A binder for the PAS domain S-box protein of Thermodesulfobacterium thermophilum has to cover a chemically mixed surface. Helices and strands present aliphatic and aromatic side chains, with charged and polar groups among them. The problem is to bury the greasy parts snugly without leaving polar groups stripped of water and unpaired.

The target sequence: MGISELQTKEWAHFKDIAKAILEAPSVGVLIYQENIVYANKFFLELIGYSLEELNRMSILDIFPLEEREYIKSVKERRLRGERFTRVYKELKILRKTGEIRYTLTFANTITYQGKPAGFVVLIDITRQKRLENIVLML

The starting design, a 74-residue minibinder: MSSSNLNFDPTFVKAFLKLVYKLLQAYLKKTSGSSGSDSEQRKNIKELSDILGEEIKKMDGDDDDIEIIDVDDQ

Backbone model:
């Protein structure tokens, strides 16, 4: 019992790091169930919707039509409680403006407020993708 | 809907930090070639990755139950 104060201090430190990552201008973070229920500032700026708008939308609405059937299947598996991690080397998302952005995306299943949820971290790689396309055309 | 308040327990924090670290490392590997040198984004991610790598070593030094499945949708 005498070590709980030290463990609390270490985890307070790691929680501070986690909060700093959530505020960092480099990584998008979101949690979803039927809709997006949490998103950090960087993701909101990337996608172009407010959180209030995202709360009223299906998670599928931020994907191009050709990806929605696959994403729907993944969502349904996670919401039934299936726990798995997916790595998407080049996942397209659709900004409110209609612009396509390319992301490097890692996602797994978590418990959020007592229910299964998708947990997603991502980096916008649109610039890298566009540069790769230019090099391939040369 | 109260979507802005994340309560992190220790198991979640550990899993979150390790997942982000693997994401950052994957990005740095992807952009290490001739075309991936956008200095501001890559610089920020490299700095974050260096910091996070040191902090993860302090946790336990081992990889845990995080499974990364390489799924290429494209």
């Amino acid at each position: 019992m005498g070590i709980s104060e030290l463990q609390t201090k270490e985890w307070a430190h790691f929680k501070d790091i986690a909060k700093a990552i959530l505020e960092a201008p480099s990584v998008g973070v979101l949690i979803y169930q039927e809709n997006i229920v949490y998103a950090n500032k960087f993701f909101l700026e990337l996608i172009g919707y407010s959180l209030e708008e995202l709360n009223r939308m299906s998670i599928l609405d931020i994907f191009p039509l050709e990806e929605r059937e696959y994403i729907k299947s993944v969502k349904e598996r996670r919401l039934r409680g299936e726990r798995f991690t997916r790595v998407y080397k080049e996942l397209k998302i659709l900004r409110k403006t209609g612009e396509i952005r390319y992301t490097l995306t890692f996602a797994n299943t978590i418990t959020y407020q007592g229910k299964p949820a998708g947990f997603v971290v991502l980096i916008d790689i649109t610039r890298q993708k566009r540069l790769e396309n230019i090099v391939l055309m040369l | 809907m109260s979507s802005s308040n994340l309560n992190f327990d220790p198991t979640f924090v550990k899993a979150f930090l390790k997942l982000v670290y693997k994401l950052l490392q994957a990005y740095l590997k992807k952009t290490s070639g001739s075309s991936g040198s956008d200095s501001e984004q890559r610089k920020n991610i490299k700095e974050l990755s260096d910091i996070l790598g040191e902090e993860i070593k302090k946790m336990d030094g081992d990889d845990d139950d995080i499974e990364i499945i390489d799924v290429d949708d494209q």

All structures and binding outcomes here are computed, not measured.

## Variant 1: Ser3Ala + Ser4Met + Phe8Tyr + Ile45Ala

Introducing these mutations is predicted to lower binding. Tyr8, in the binder's N-terminal loop, keeps the phenylalanine's contacts and adds target Lys19, while Ala3 meets target Tyr38. In helix 2, however, Ala45 no longer reaches target Ile123. That lost packing may outweigh the gains, and the starting design stays.

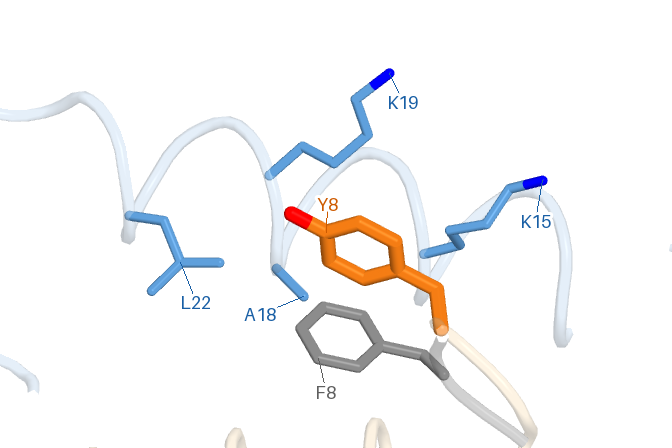
Phe8Tyr beside target Lys15, Ala18, Lys19 and Leu22, with the old side chain gray, the new one orange and target residues blue. These views use one predicted model apiece and draw its polar contacts as dashes; the text follows the consensus of the predictions, so the two can differ.

## Variant 2: Lys22Gln + Leu23Phe + Glu55Ser + Ile69Leu

This set is expected to weaken the complex greatly, and the binder cannot be placed reliably. Leu23, in helix 1, ordinarily nestles among target Leu104, Phe106, Val121, Leu122 and Ile123, where a rigid ring may not fit. Replacing binder Glu55, which hydrogen-bonds to target His13, could also contribute.

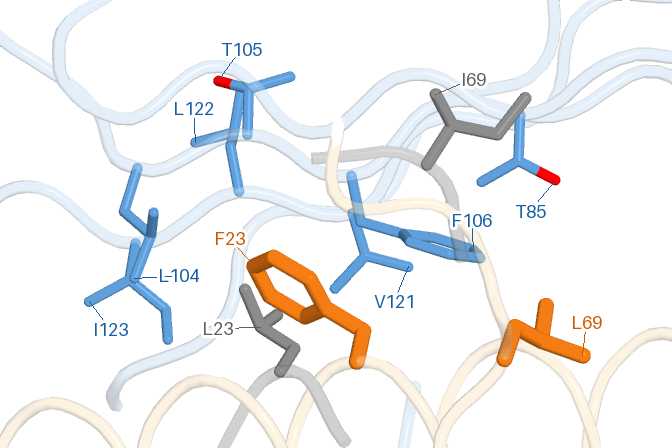
Leu23Phe and Ile69Leu with target Thr85, Leu104, Phe106 and Ile123.

## Variant 3: Ser3Val + Phe16Leu + Lys22Ile + Asp70Val

Against the best design so far, this variant ranks about equally for predicted binding and is not kept. In helix 1, Leu16 loses target Ile21 but retains the ring's other partners, and Ile22 lies against target Phe106 as the lysine did. Position 16 apparently need not be aromatic.

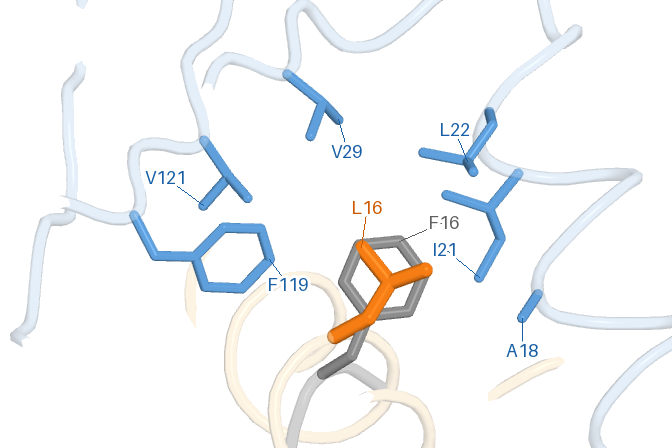
Phe16Leu among target Ala18, Ile21, Leu22, Val29 and Phe119.

## Variant 4: Met1Gln + Ser3Val + Ile69Val + Gln74Asn

The bottom line is essentially unaffected binding in the model, so nothing carries forward. Binder residue 1 loses target Asn55, Val3 and Val69 find no lasting partners, and Asn74 only grazes target Lys89. These terminal loop positions seem to contribute little.

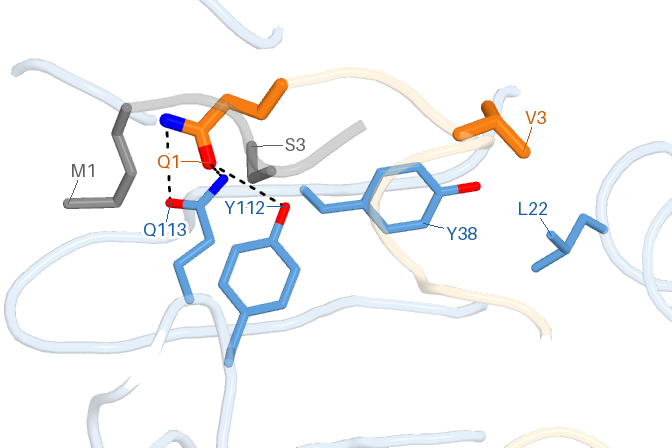
Ser3Val and Met1Gln with target Leu22, Tyr38 and Tyr112, the old binder overlaid on the new pose.

## Variant 5: Lys22Val + Leu23Phe + Tyr27Lys + Asp70Tyr

My reading of the prediction is that these mutations weaken binding severely. No trustworthy pose emerges. Phe23 is again a suspect, but the binder also gives up Tyr27, whose ring covered target Ile123 and Ile125 and which hydrogen-bonded to target Gln128.

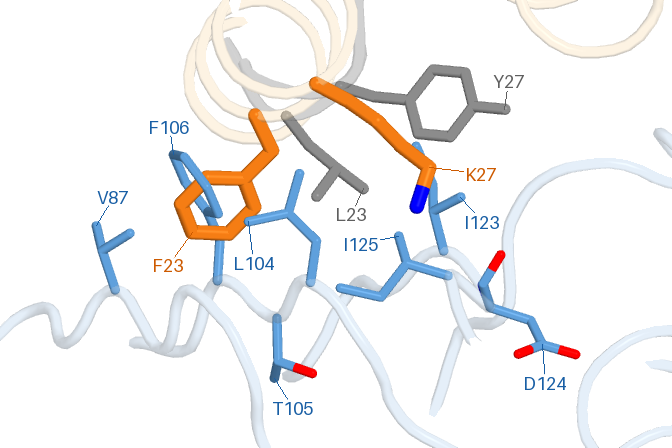
Leu23Phe and Tyr27Lys, laid onto the earlier pose, with target Leu104, Phe106, Ile123 and Ile125.

## Variant 6: Val13Ile + Ser35Gly + Ser37Ala + Leu48Ile

Introducing this set leaves modelled binding about the same, and it is not retained. Ile13, in helix 1, meets target Trp11, Phe14 and Lys15 just as valine did, so its extra carbon finds no new partner. Binder loop positions 35 and 37 remain unengaged, and Ile48 stays peripheral.

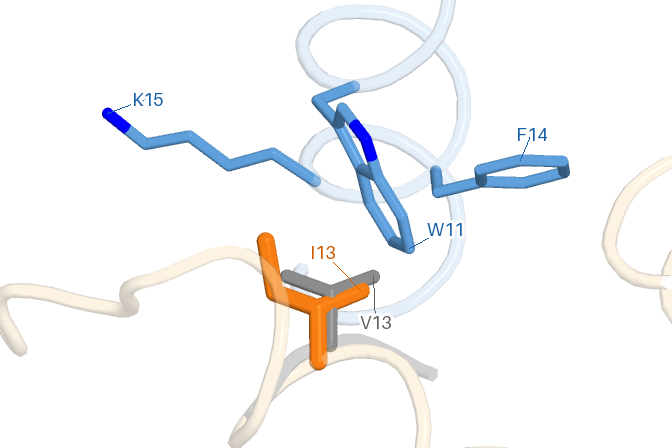
Val13Ile beside target Trp11, Phe14 and Lys15.

## Variant 7: Leu6Ile + Pro10Ala + Val13Thr + Val20Leu

Here the complex is expected to be much weaker. Binder Ile6 adds target Ile31 and Tyr112, but Ala10 loses target Trp11 and Thr13 loses target Lys15. The pose shifts, taking binder Phe8 and Phe16 off target Ala18. The larger Leu20, still against target Ile21 and Val121, might displace helix 1, though no mutation is isolated.

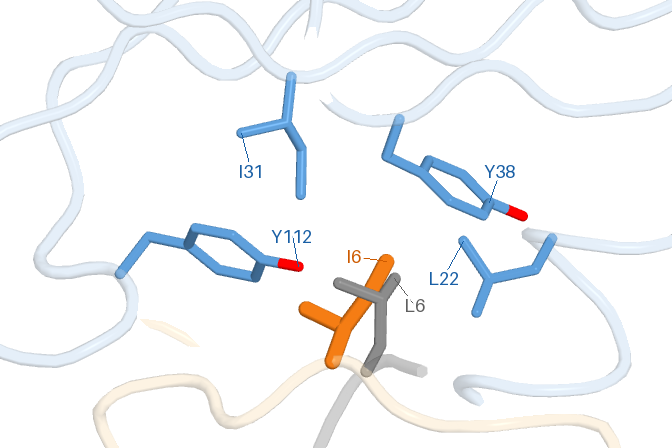
Leu6Ile among target Leu22, Ile31, Tyr38 and Tyr112.

## Variant 8: Ala26Gln + Lys30Tyr + Glu55Asn + Asp72Arg

Compared with the starting design, still the best so far, this variant ranks about level for predicted binding. In helix 1, Gln26 adds target Leu104 and Tyr30 hydrogen-bonds to target Glu132. Asn55 preserves the bond to target His13. The new polar contacts may only repay the cost of displacing water, and the mutations are dropped.

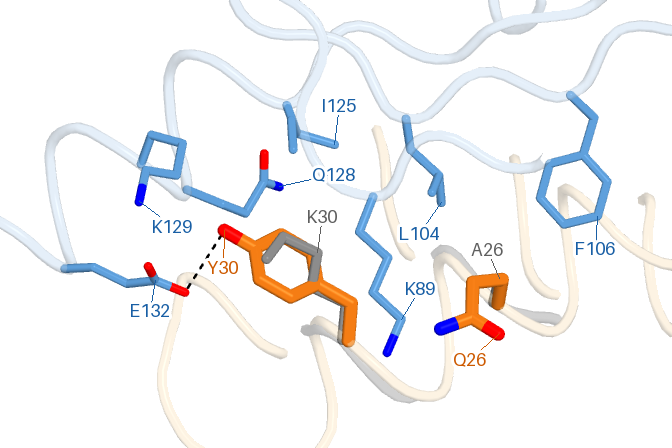
Lys30Tyr and Ala26Gln with target Leu104, Phe106, Ile125 and Glu132.

## Variant 9: Leu6Phe + Phe8His + Pro10Ala + Gln74Ala

The computed verdict is poorer binding. Binder Phe8 lay across target Lys15, Ala18 and Leu22, whereas the more polar histidine moves to target Trp11. Uncovering that helical patch plausibly costs more than binder Phe6 gains by reaching target Phe119.

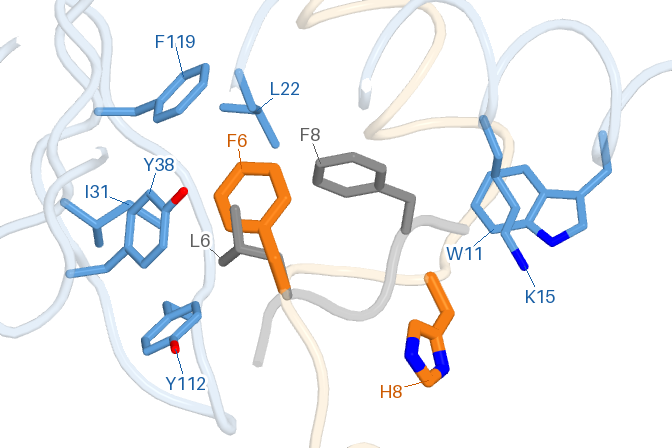
Leu6Phe and Phe8His with target Trp11, Leu22, Tyr38 and Phe119.

## Variant 10: Leu23Ala + Ile69Val + Asp73Leu + Gln74Asn

From the model, I expect this combination to weaken binding. Of the leucine's partners on the target sheet, binder Ala23 keeps only Phe106, probably leaving a cavity. New tail contacts, including a backbone hydrogen bond from binder Val69 to target Val87, do not make up the difference.

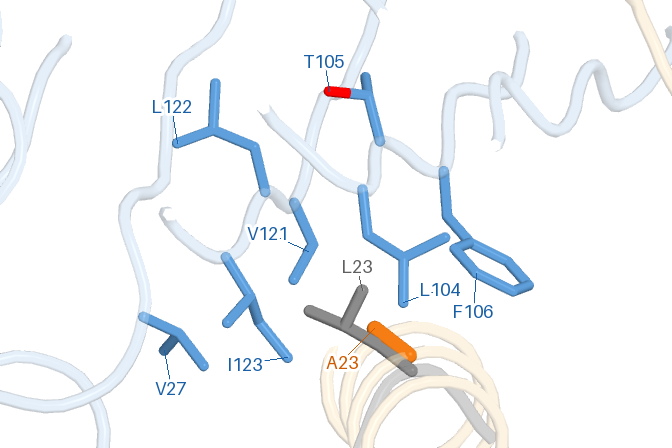
Leu23Ala with target Leu104, Phe106, Val121 and Ile123.

## Variant 11: Ser3Trp + Leu23Phe + Leu24Val + Tyr27His

Making these substitutions is predicted to lower binding sharply, leaving no dependable pose. Every variant carrying binder Phe23 has behaved this way, which suggests crowding against the target sheet. The ring is never tested alone, though, and here binder Tyr27 is lost too.

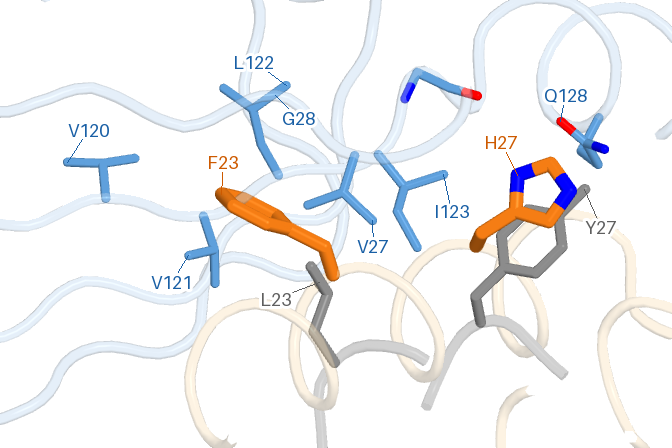
Leu23Phe and Tyr27His, laid onto the earlier pose, with target Val27, Val121, Ile123 and Gln128.

## Variant 12: Phe16Met + Leu17Phe + Ser37Ala + Asn44Gln

This set is expected to strengthen the complex, and it becomes the best design so far. Binder Phe17 keeps target Phe14 and Ala18 and extends to Ile17 and Ile21, while flexible Met16 retains most of the old ring's partners. Moving the aromatic bulk along by a residue may fit the target helix better. Binder Ala37 also meets target Leu131 and makes a backbone hydrogen bond to target Arg127, although it did neither in variant 6. Gln44 remains marginal.

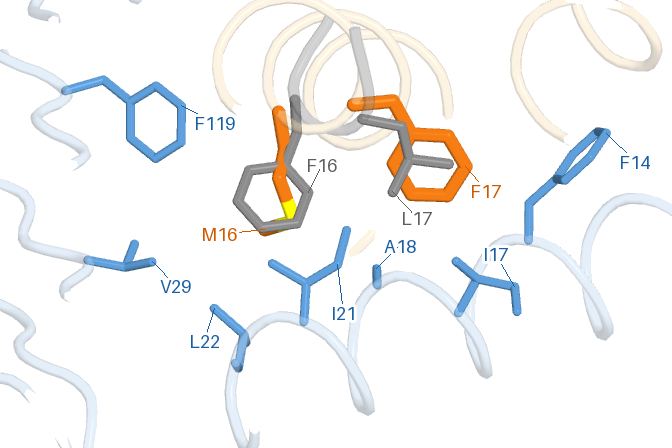
Phe16Met and Leu17Phe with target Phe14, Ile17, Ala18, Ile21 and Phe119.

## Variant 13: Lys30Met + Gly36Tyr + Asp70Glu + Asp72Ile

Set against variant 12, this one ranks higher for predicted binding, and its mutations all carry forward. Met30 settles on target Leu104, and Tyr36 covers target Leu131, Glu132 and Val135, where glycine offered nothing. In the binder's strand, Glu70 forms a salt bridge with target Arg86, and Ile72 lies against target Arg86 and Tyr88. Both pair with the backbone of target Val87, and Ile72 also with that of Lys89. The aspartates were unengaged, so isoleucine's preference for strands may help, but the credit cannot be divided.

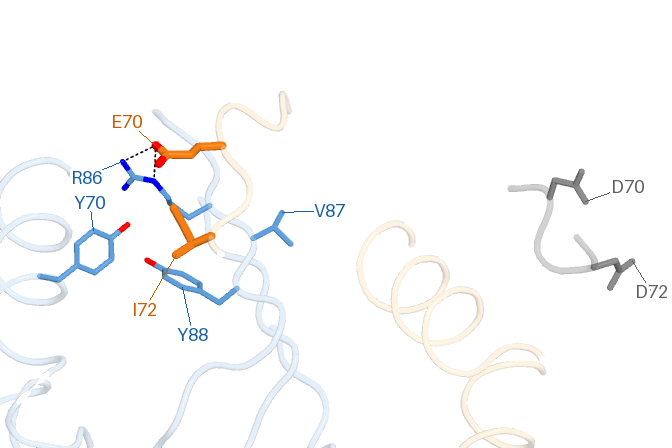
Asp72Ile and Asp70Glu with target Tyr70, Arg86, Val87 and Tyr88, the old binder overlaid on the new pose.

## Variant 14: Phe8Trp + Pro10Arg + Ala37Leu + Glu70Arg

The upshot is far poorer predicted binding than for variant 13. Binder Trp8 and Arg10 keep their predecessors' partners, and Leu37 finds none. Arg70 loses both the salt bridge and the backbone pairing, perhaps repelled by target Arg86. Binder Gln41 and Ile45 also release target Asp124 and Ile123, so the damage extends beyond the strand.

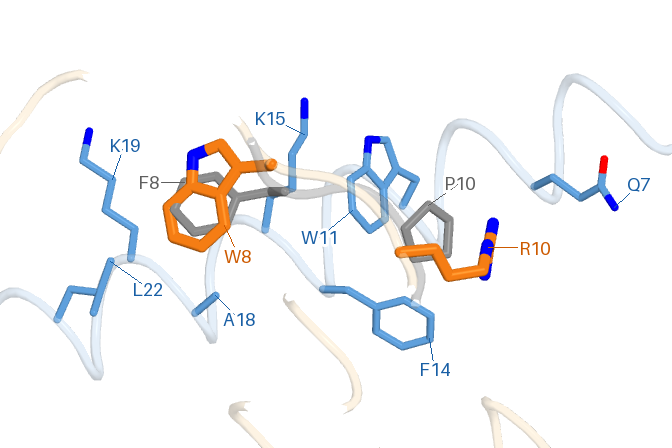
Phe8Trp and Pro10Arg with target Trp11, Lys15, Ala18 and Leu22.

## Variant 15: Ser34Asn + Gln44Arg + Ile69Glu + Ile72Lys

I take the prediction to mean roughly unchanged binding, so variant 13 stays. Binder Lys72 and Glu70 disengage from the target strand, and Arg44 loses the glutamine's hydrogen bond to target Ser26. Meanwhile Glu69 pairs with the backbone of target Thr85 and takes over the salt bridge to Arg86, and Asn34 hydrogen-bonds to target Glu132. These exchanges may cancel.

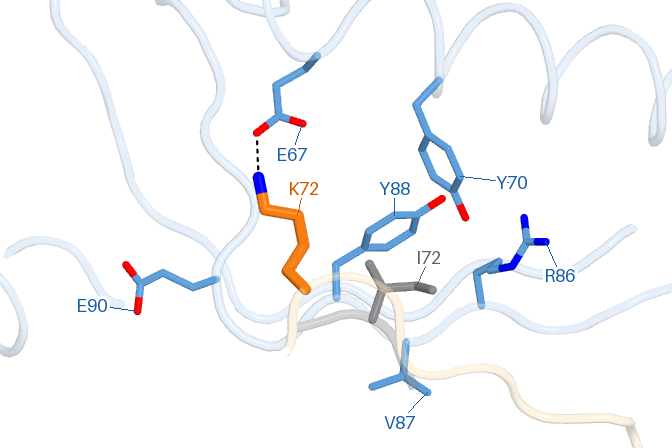
Ile72Lys with target Tyr70, Arg86, Val87 and Tyr88.

## Variant 16: Met16Lys + Phe17Tyr + Asp38Leu + Glu70Gly

Introducing these mutations lowers computed binding greatly, and the pose shifts. Binder Lys16 leaves target Ala18, Ile21 and Leu22 to hydrogen-bond with target Asn108, while Tyr17 only brushes target Phe14 and Ile21. A charge and a hydroxyl probably suit this greasy surface poorly. Leu38 and Gly70 also forfeit the salt bridges to target Arg127 and Arg86.

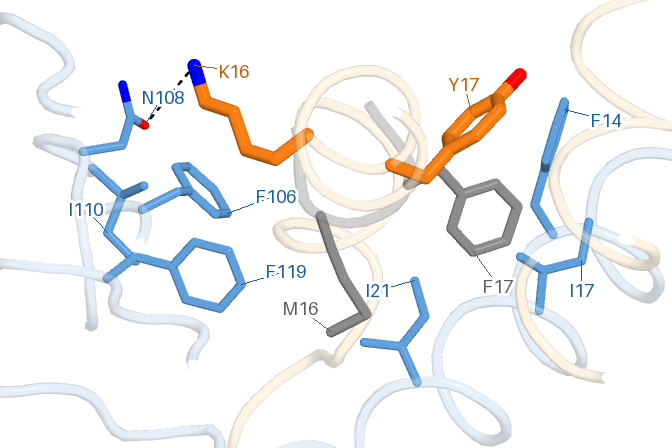
Met16Lys and Phe17Tyr with target Phe14, Ile21, Asn108 and Phe119.

## What this target asks of a binder

The best design overall is variant 13, predicted to bind better than the start and with a confidently modelled interface. It carries Phe16Met + Leu17Phe + Lys30Met + Gly36Tyr + Ser37Ala + Asn44Gln + Asp70Glu + Asp72Ile.

Its sequence: MSSSNLNFDPTFVKAMFKLVYKLLQAYLKMTSGSSYADSEQRKQIKELSDILGEEIKKMDGDDDDIEIIEVIDQ

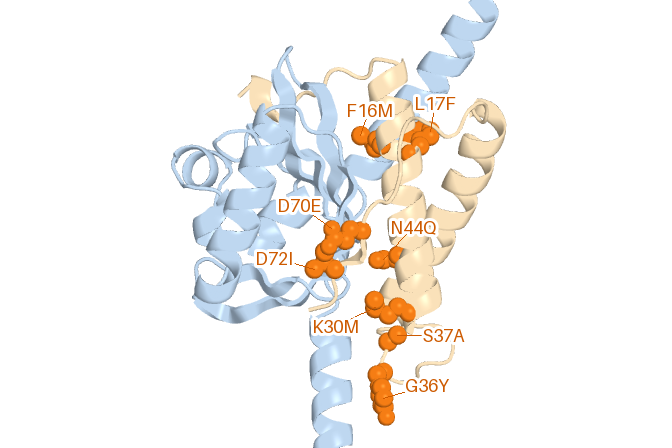
The final complex, with the target pale blue, the binder pale orange and side chains that differ from the start as orange spheres.

The predictions favor a hydrophobic face on binder helix 1, with leucine at 23 against the target sheet, a nonpolar residue such as methionine at 16, and phenylalanine at 17 against the target helix. Around this core, they favor keeping binder Phe8 over target Ala18 and Leu22, and binder Tyr27 and Ile45 on target Ile123. At the edges, they favor tyrosine at 36 near target Leu131, backbone pairing along the target strand from Thr85 to Lys89, and an acidic side chain at 69 or 70 for target Arg86.

Because the mutations came in groups, these preferences are inferences. With that caution, the predictions argue against phenylalanine or alanine at 23, more polar side chains at 16 and 17, trimming Ile45, and a positive charge at 70 facing target Arg86.